A binder to a helical surface that mixes exposed aliphatic side chains with acidic and basic ones must cover the nonpolar patches while finding suitable partners for the charges beside them. This was the problem posed by the BAG domain of bovine BAG family molecular chaperone regulator 5.

Target sequence: SHKAVWDVLGNLSEIQGEVLSFDGNRTDKNYIRLEELLTKQLLALDAVDPQGEEKCKAARKQAVKLAQNILSYLDLKS

Starting nanobody (VHH) sequence: EVQLVESGGGLVQPGGSLRLSCAASGFTIKYTHVGWFRQAPGQEREFVALIRFDEGGTDYEDSAKGRFTISRDNAKNTVYLQMNSLKPEDTGVYFCAAVLLGDSGADDADYWGQGTQVTVSS

Here is the predicted structure of the unmutated complex.
């Protein structure tokens, strides 16, 4: 469970870098790819069962917030 | 700054209808699960309805099924709760919430509105 969340956080860090440098519009293939990658991370976090572990629950919640913030930023830039 | 602002509450007779609105700012509802919860006096805040951002759809508490409809308008960044066939038991303060995870639990809500009062009485 913790591994799945940490994997998502690593993915989000990499995706965030690409989003920060993105300068296209909503029809750009890179916009569509980045949105799909971020949506996939959110769905993966929904599927994680923290098994009552407080650290896992907190990390999962933090990852969701990060993914949503990156998506909002991508949406604003476009 | 994240904000959720509910509106549309009021006093209505049994059998009547109300449409609640939850306007979001500081984030986009397009990628967020949004739920409605209600709290009657002396009771805990209880789940009413949830709309997921993905193809997961909607969920309703048992007594709301067939009477309430949750929907969203991403262009207006707003979620709605259409409440028909209202009963006195529906009375309470209705809150919308950004629910980070797709289950309906209040423990997973990250942001809450201030609530709007719904009173169903003759």
């Amino acid at each position: 469970s913790h591994k799945a969340v940490w994997d998502v956080l690593g993915n989000l860090s990499e995706i965030q870098g690409e989003v920060l440098s993105f300068d296209g519009n909503r029809t750009d293939k890179n916009y569509i790819r980045l949105e799909e990658l971020l949506t996939k991370q959110l769905l993966a976090l929904d599927a994680v069962d923290p098994q009552g572990e407080e650290k896992c629950k907190a990390a999962r919640k933090q990852a969701v917030k990060l993914a949503q913030n990156i998506l909002s930023y991508l949406d604003l830039k476009s | 700054e994240v904000q959720l602002v509910e509106s549309g509450g009021g006093l209505v007779q049994p059998g009547g209808s109300l449409r609640l609105s939850c306007a979001a700012s500081g984030f986009t509802i397009k990628y967020t699960h949004v739920g409605w919860f209600r709290q009657a006096p002396g009771q805990e805040r209880e789940f009413v309805a949830l709309i997921r951002f993905d193809e997961g759809g909607t969920d309703y508490e048992d007594s709301a099924k067939g009477r309430f409809t949750i929907s969203r308008d991403n262009a207006k960044n707003t979620v709605y709760l259409q409440m028909n066939s209202l009963k006195p038991e529906d009375t309470g303060v209705y809150f919308c919430a950004a629910v980070l995870l797709g289950d309906s639990g209040a423990d997973d809500a990250d942001y809450w509105g201030q609530g709007t009062q719904v009173t169903v009485s003759s």

All structures and binding effects described here were predicted by computation, and none was measured experimentally. Each design was made from, and compared with, the best design so far. Numbering runs sequentially along each chain, without an antibody scheme, and residues belong to the binder unless assigned to the target.

## Design 1: p.Thr32Gln

The CDR1 mutation p.Thr32Gln was predicted to be tolerated, without benefit, and was not kept. Threonine had only grazed target Gln68, whereas the longer glutamine hydrogen-bonded to it. Losses in CDR3 may have offset this bond: Leu101 left target Arg60, and the Gly102 backbone lost its hydrogen bond to target Asp46.

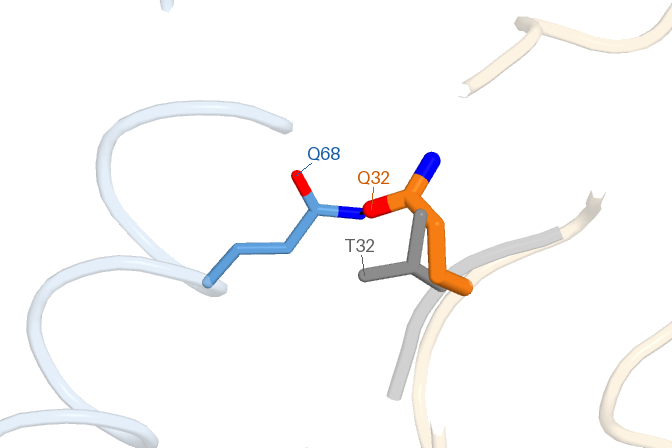
The p.Thr32Gln site with target Gln68, showing the old side chain in gray, the new in orange and target residues in blue. In every panel, a dashed line is a polar contact in that particular model; a bond that most other predictions lack is treated as absent in the text.

## Design 2: p.Thr32Leu and p.Asp110Glu

Combining p.Thr32Leu in CDR1 with p.Asp110Glu in CDR3 left predicted affinity essentially unchanged. Leucine scarcely reached target Gln68, while glutamate preserved the salt bridge to target Lys65 and added packing against it. Despite new contacts from Phe27 and Thr28, the starting design remained in place.

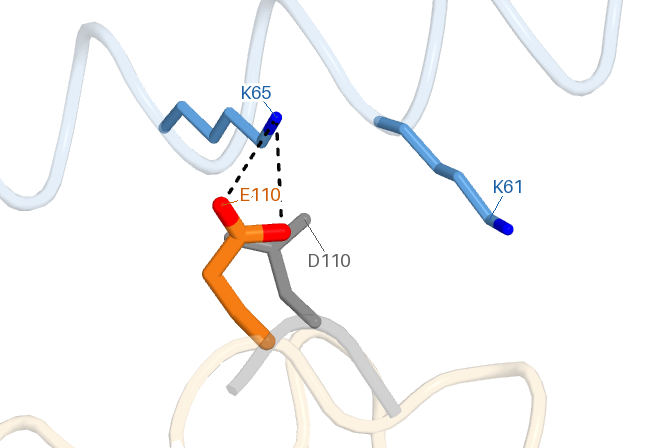
The p.Asp110Glu site with target Lys61 and Lys65.

## Design 3: p.His33Asp

In CDR1, p.His33Asp was predicted to be damaging and was set aside. Histidine had hydrogen-bonded to target Asp46. The mutant complex could not be modelled reliably, but replacing that partner with a second carboxylate would plausibly introduce repulsion.

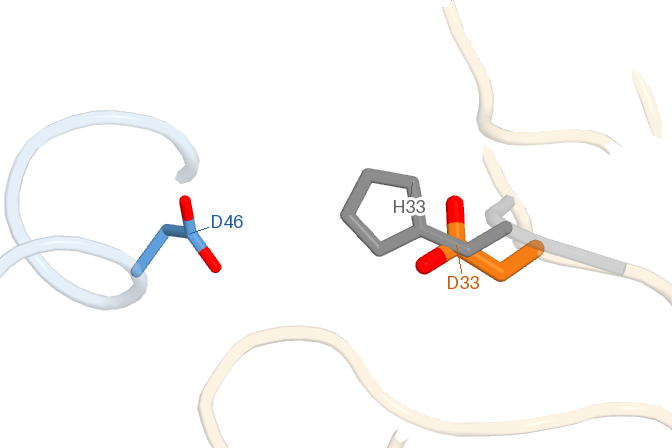
The p.His33Asp site with target Asp46.

## Design 4: p.Leu101Phe

Predicted affinity rose with p.Leu101Phe in CDR3, and the mutation was carried forward. Leucine had rested against target Arg60 alone, whereas phenylalanine also reached target Lys61 and Val64. The ring probably covered more of the nonpolar surface formed by the valine and the aliphatic stems of the basic residues.

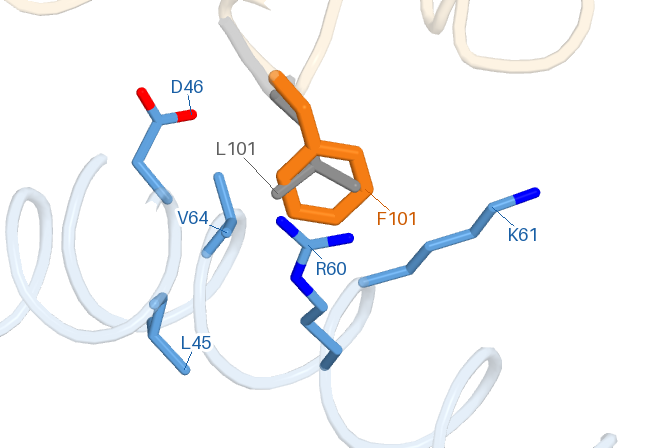
The p.Leu101Phe site with target Leu45, Asp46, Arg60, Lys61 and Val64.

## Design 5: p.Asp54Ser and p.Asp103Glu

Together, p.Asp54Ser in CDR2 and p.Asp103Glu in CDR3 were predicted to be neutral and were not adopted. Serine gave up most of the aspartate's contact with target Leu43. Asp103 had lacked a stable partner, while glutamate formed a salt bridge to target Arg60 but also approached target Asp46, so attraction and repulsion may have cancelled.

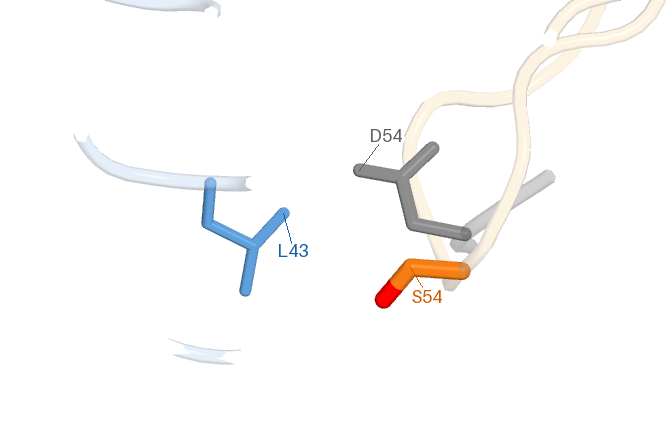
The p.Asp54Ser site with target Leu43.

## Design 6: p.Tyr31His, p.Asp54Leu and p.Asp110Thr

With one mutation in each CDR, p.Tyr31His, p.Asp54Leu and p.Asp110Thr, predicted affinity held steady and the best design so far stood. Like tyrosine, His31 hydrogen-bonded to target Glu35 and lay against target Leu71. Leu54 kept the contact with target Leu43 and added target Thr39, while Thr110 forfeited the salt bridge to target Lys65. The individual effects could have been small or compensating.

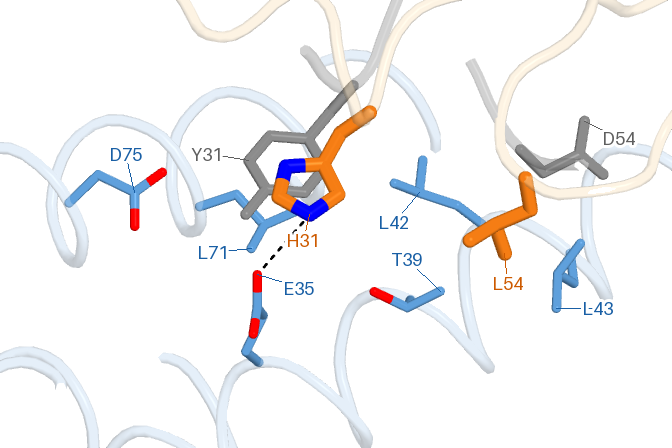
The p.Tyr31His and p.Asp54Leu sites with target Glu35, Thr39, Leu42, Leu43, Leu71 and Asp75.

## Design 7: p.Thr32His and p.Asp103Glu

The pairing of p.Thr32His in CDR1 with p.Asp103Glu in CDR3 was predicted to be strongly advantageous, and both were retained. Histidine turned a marginal contact with target Gln68 into packing and a hydrogen bond, and nearby Thr28 gained hydrogen bonds to target Ser72 and Asp75. Position 103 had no persistent contact before or after. These changes suggested a better seated CDR1, although neither mutation was tested alone.

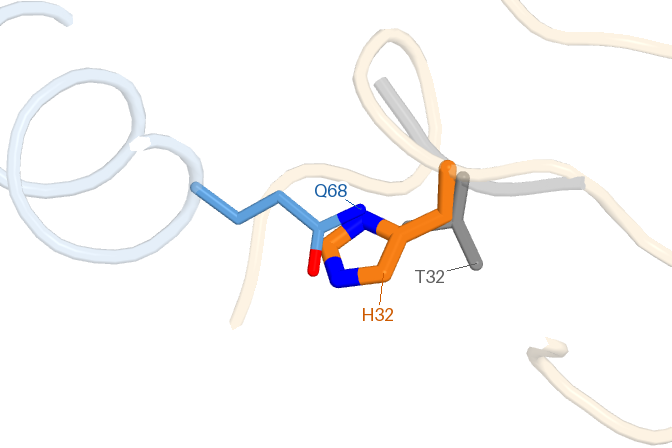
The p.Thr32His site with target Gln68.

## Design 8: p.Phe101Ile

Predicted affinity fell with p.Phe101Ile in CDR3, so phenylalanine stayed. Isoleucine still touched target Val64 but exchanged target Arg60 and Lys61 for target Leu42 and Asp46. Thr28 also lost both hydrogen bonds, and Tyr31 its packing against target Glu35, so part of the cost may have arisen in CDR1.

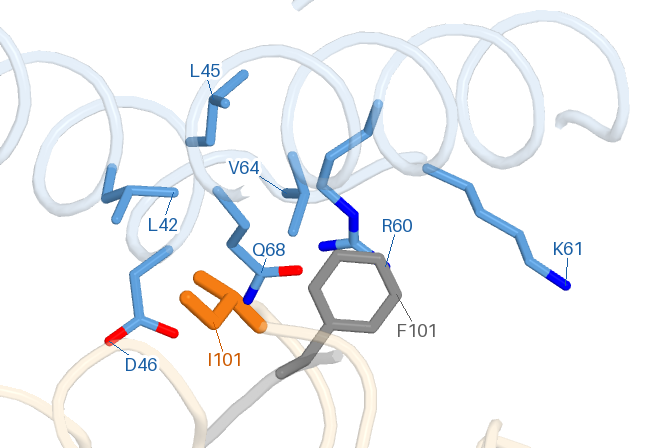
The p.Phe101Ile site with target Leu42, Leu45, Asp46, Arg60, Lys61, Val64 and Gln68.

## Design 9: p.Val34Met, p.Arg52Lys and p.Phe101Ile

When p.Val34Met in CDR1 and p.Arg52Lys in CDR2 accompanied p.Phe101Ile, predicted affinity rose slightly, and all three were carried forward. Ile101 shifted its packing as before, and neither residue at position 34 engaged the target consistently. Unlike arginine, Lys52 formed a salt bridge to target Asp46, while Glu103 paired with target Arg60 and Asp108 with target Lys57. These ion pairs may have outweighed the loss of the Thr28 hydrogen bonds and of a salt bridge from Lys30 to target Glu35. A mutation predicted to be damaging alone could thus belong to a favorable combination.

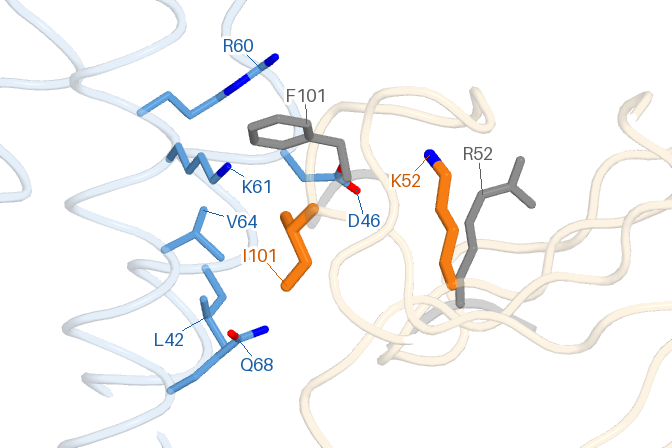
The p.Phe101Ile and p.Arg52Lys sites with target Leu42, Asp46, Arg60, Lys61, Val64 and Gln68.

## Design 10: p.Asp54Ser

On its own, p.Asp54Ser in CDR2 was predicted to be slightly advantageous and was kept. Serine largely withdrew from target Leu43, and Phe53 lost contact with target Thr39, so the contacts did not explain the gain. Removing a negative charge near target Asp46 may have helped, although earlier combinations that removed it had shown no net benefit.

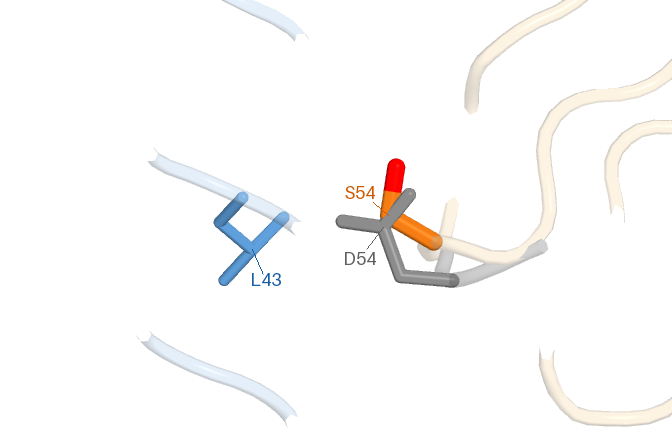
The p.Asp54Ser site with target Leu43.

## Design 11: p.Lys52Asn and p.Gly102Glu

Introducing p.Lys52Asn in CDR2 with p.Gly102Glu in CDR3 was predicted to be severely damaging, and neither was retained. Target Asp46 lost both its salt bridge to Lys52 and its hydrogen bond to the Gly102 backbone, and now faced the carboxylate of Glu102. Ile101 also left its three packing partners for target Arg60. Replacing complementary groups with a like charge was the probable cause, though the two contributions could not be separated.

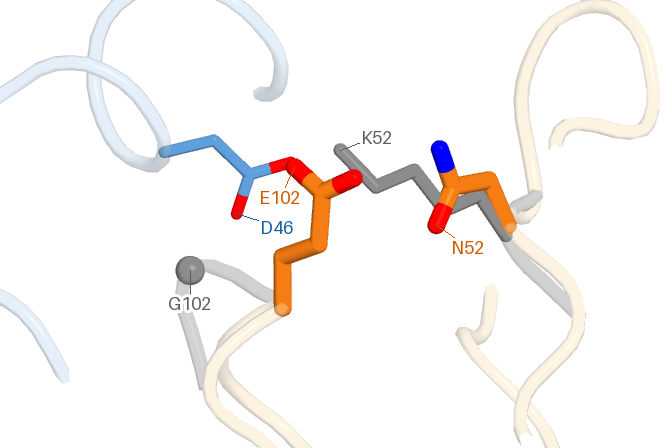
The p.Gly102Glu and p.Lys52Asn sites with target Asp46, with the old binder superimposed on the new pose.

## Design 12: p.Asp110Tyr

The CDR3 mutation p.Asp110Tyr made little difference to predicted affinity and was not adopted. The salt bridge to target Lys65 gave way to a glancing contact with target Gln68, to which His32 regained a hydrogen bond. As in design 6, this ion pair appeared dispensable.

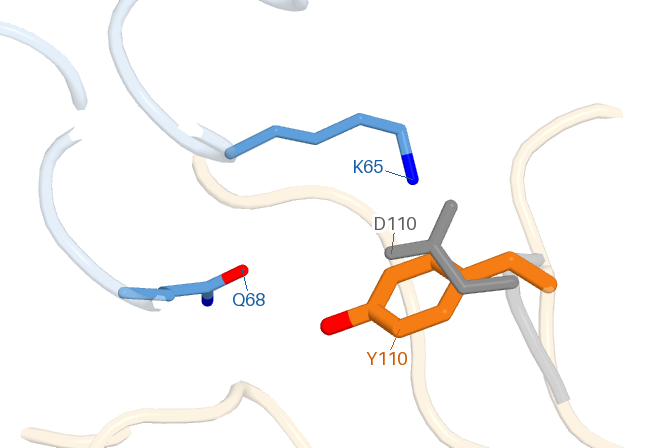
The p.Asp110Tyr site with target Lys65 and Gln68.

## Design 13: p.Ser54Asn

With p.Ser54Asn in CDR2, predicted affinity fell slightly, and serine remained. Where serine had brushed target Leu43, asparagine settled against target Thr39, but the salt bridge from Lys52 to target Asp46 disappeared. That indirect loss may have cost more than the new packing supplied.

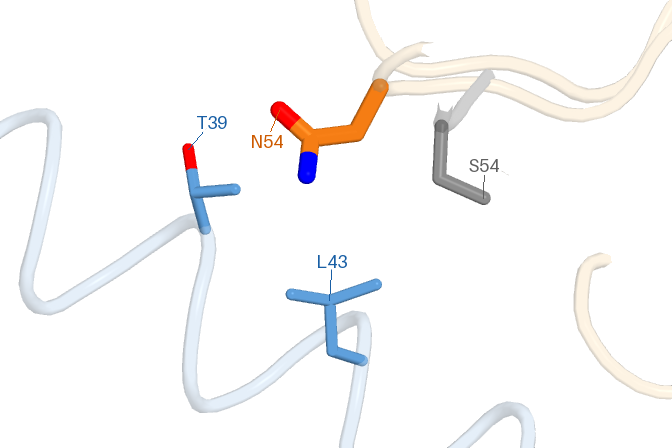
The p.Ser54Asn site with target Thr39 and Leu43.

## Design 14: p.Leu100Ser

In CDR3, p.Leu100Ser was predicted to be tolerated, leaving the best design so far unchanged. Leucine had lain against target Lys61 and Val64, whereas serine only skimmed the lysine. The salt bridge from Asp110 to target Lys65 was also lost, and Tyr31 gained contact with target Leu42. The leucine's packing apparently contributed little or was compensated.

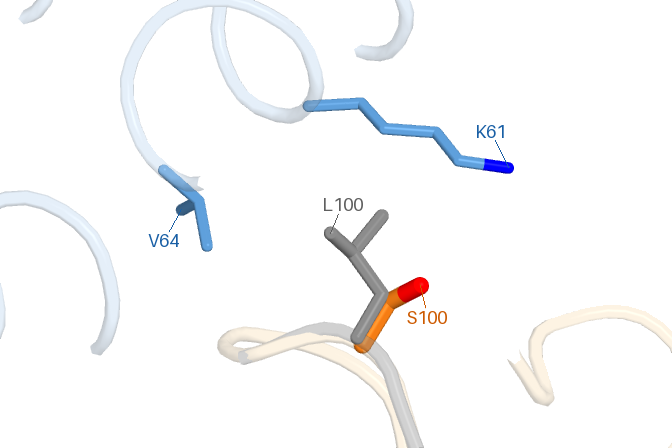
The p.Leu100Ser site with target Lys61 and Val64.

## Design 15: p.Glu103Asp

Predicted affinity fell sharply with p.Glu103Asp in CDR3, and the mutation was discarded. Glutamate had packed against target Lys57 and formed salt bridges to both it and target Arg60. Aspartate kept only the arginine, and Lys52 lost its bridge to target Asp46. Since charge was conserved, the extra methylene probably supplied the reach that this network needed.

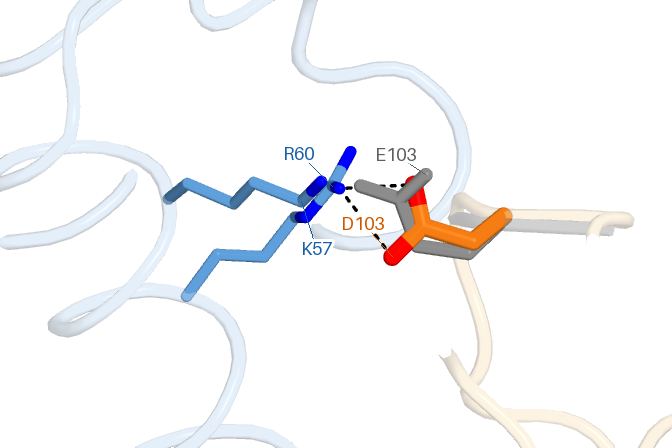
The p.Glu103Asp site with target Lys57 and Arg60.

## The preferred interface

Design 10 ranked best overall, with a confidently modelled interface and a predicted affinity far above that of the start. It carried p.Thr32His, p.Val34Met, p.Arg52Lys, p.Asp54Ser, p.Leu101Ile and p.Asp103Glu.

Final sequence: EVQLVESGGGLVQPGGSLRLSCAASGFTIKYHHMGWFRQAPGQEREFVALIKFSEGGTDYEDSAKGRFTISRDNAKNTVYLQMNSLKPEDTGVYFCAAVLIGESGADDADYWGQGTQVTVSS

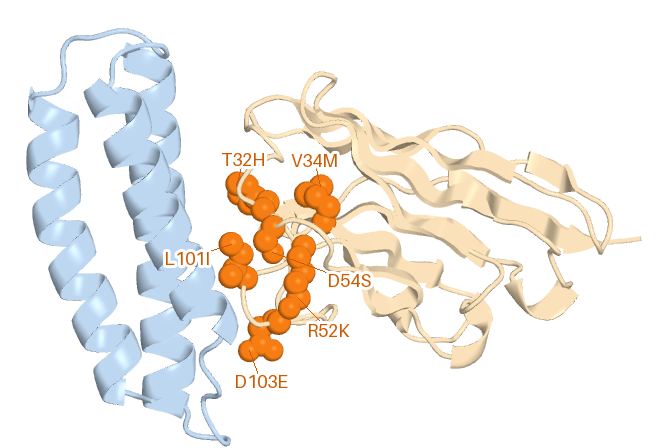
The whole final complex, with the target in pale blue, the binder in pale orange and side chains that differ from the start as orange spheres.

The predictions favored a binder that surrounded target Asp46 with hydrogen-bond donors and positive charge, through His33, Lys52 and the Gly102 backbone, and placed at position 103 an acid long enough to reach target Lys57 and Arg60. Nonpolar contact came from Phe53 against target Leu42 and Leu43 and from a hydrophobic residue at position 101, where isoleucine was preferred to phenylalanine only alongside Met34 and Lys52. In CDR1, the favored designs offered rings capable of hydrogen bonding, with Tyr31 beside target Glu35 and Leu71 and His32 against target Gln68.

Serine held a slight predicted advantage at position 54, while positions 100 and 110 accepted quite different side chains. The changes to avoid, according to the predictions, were carboxylates facing target Asp46 from positions 33 or 102, shortening of Glu103, and mutations that separated Lys52 from target Asp46.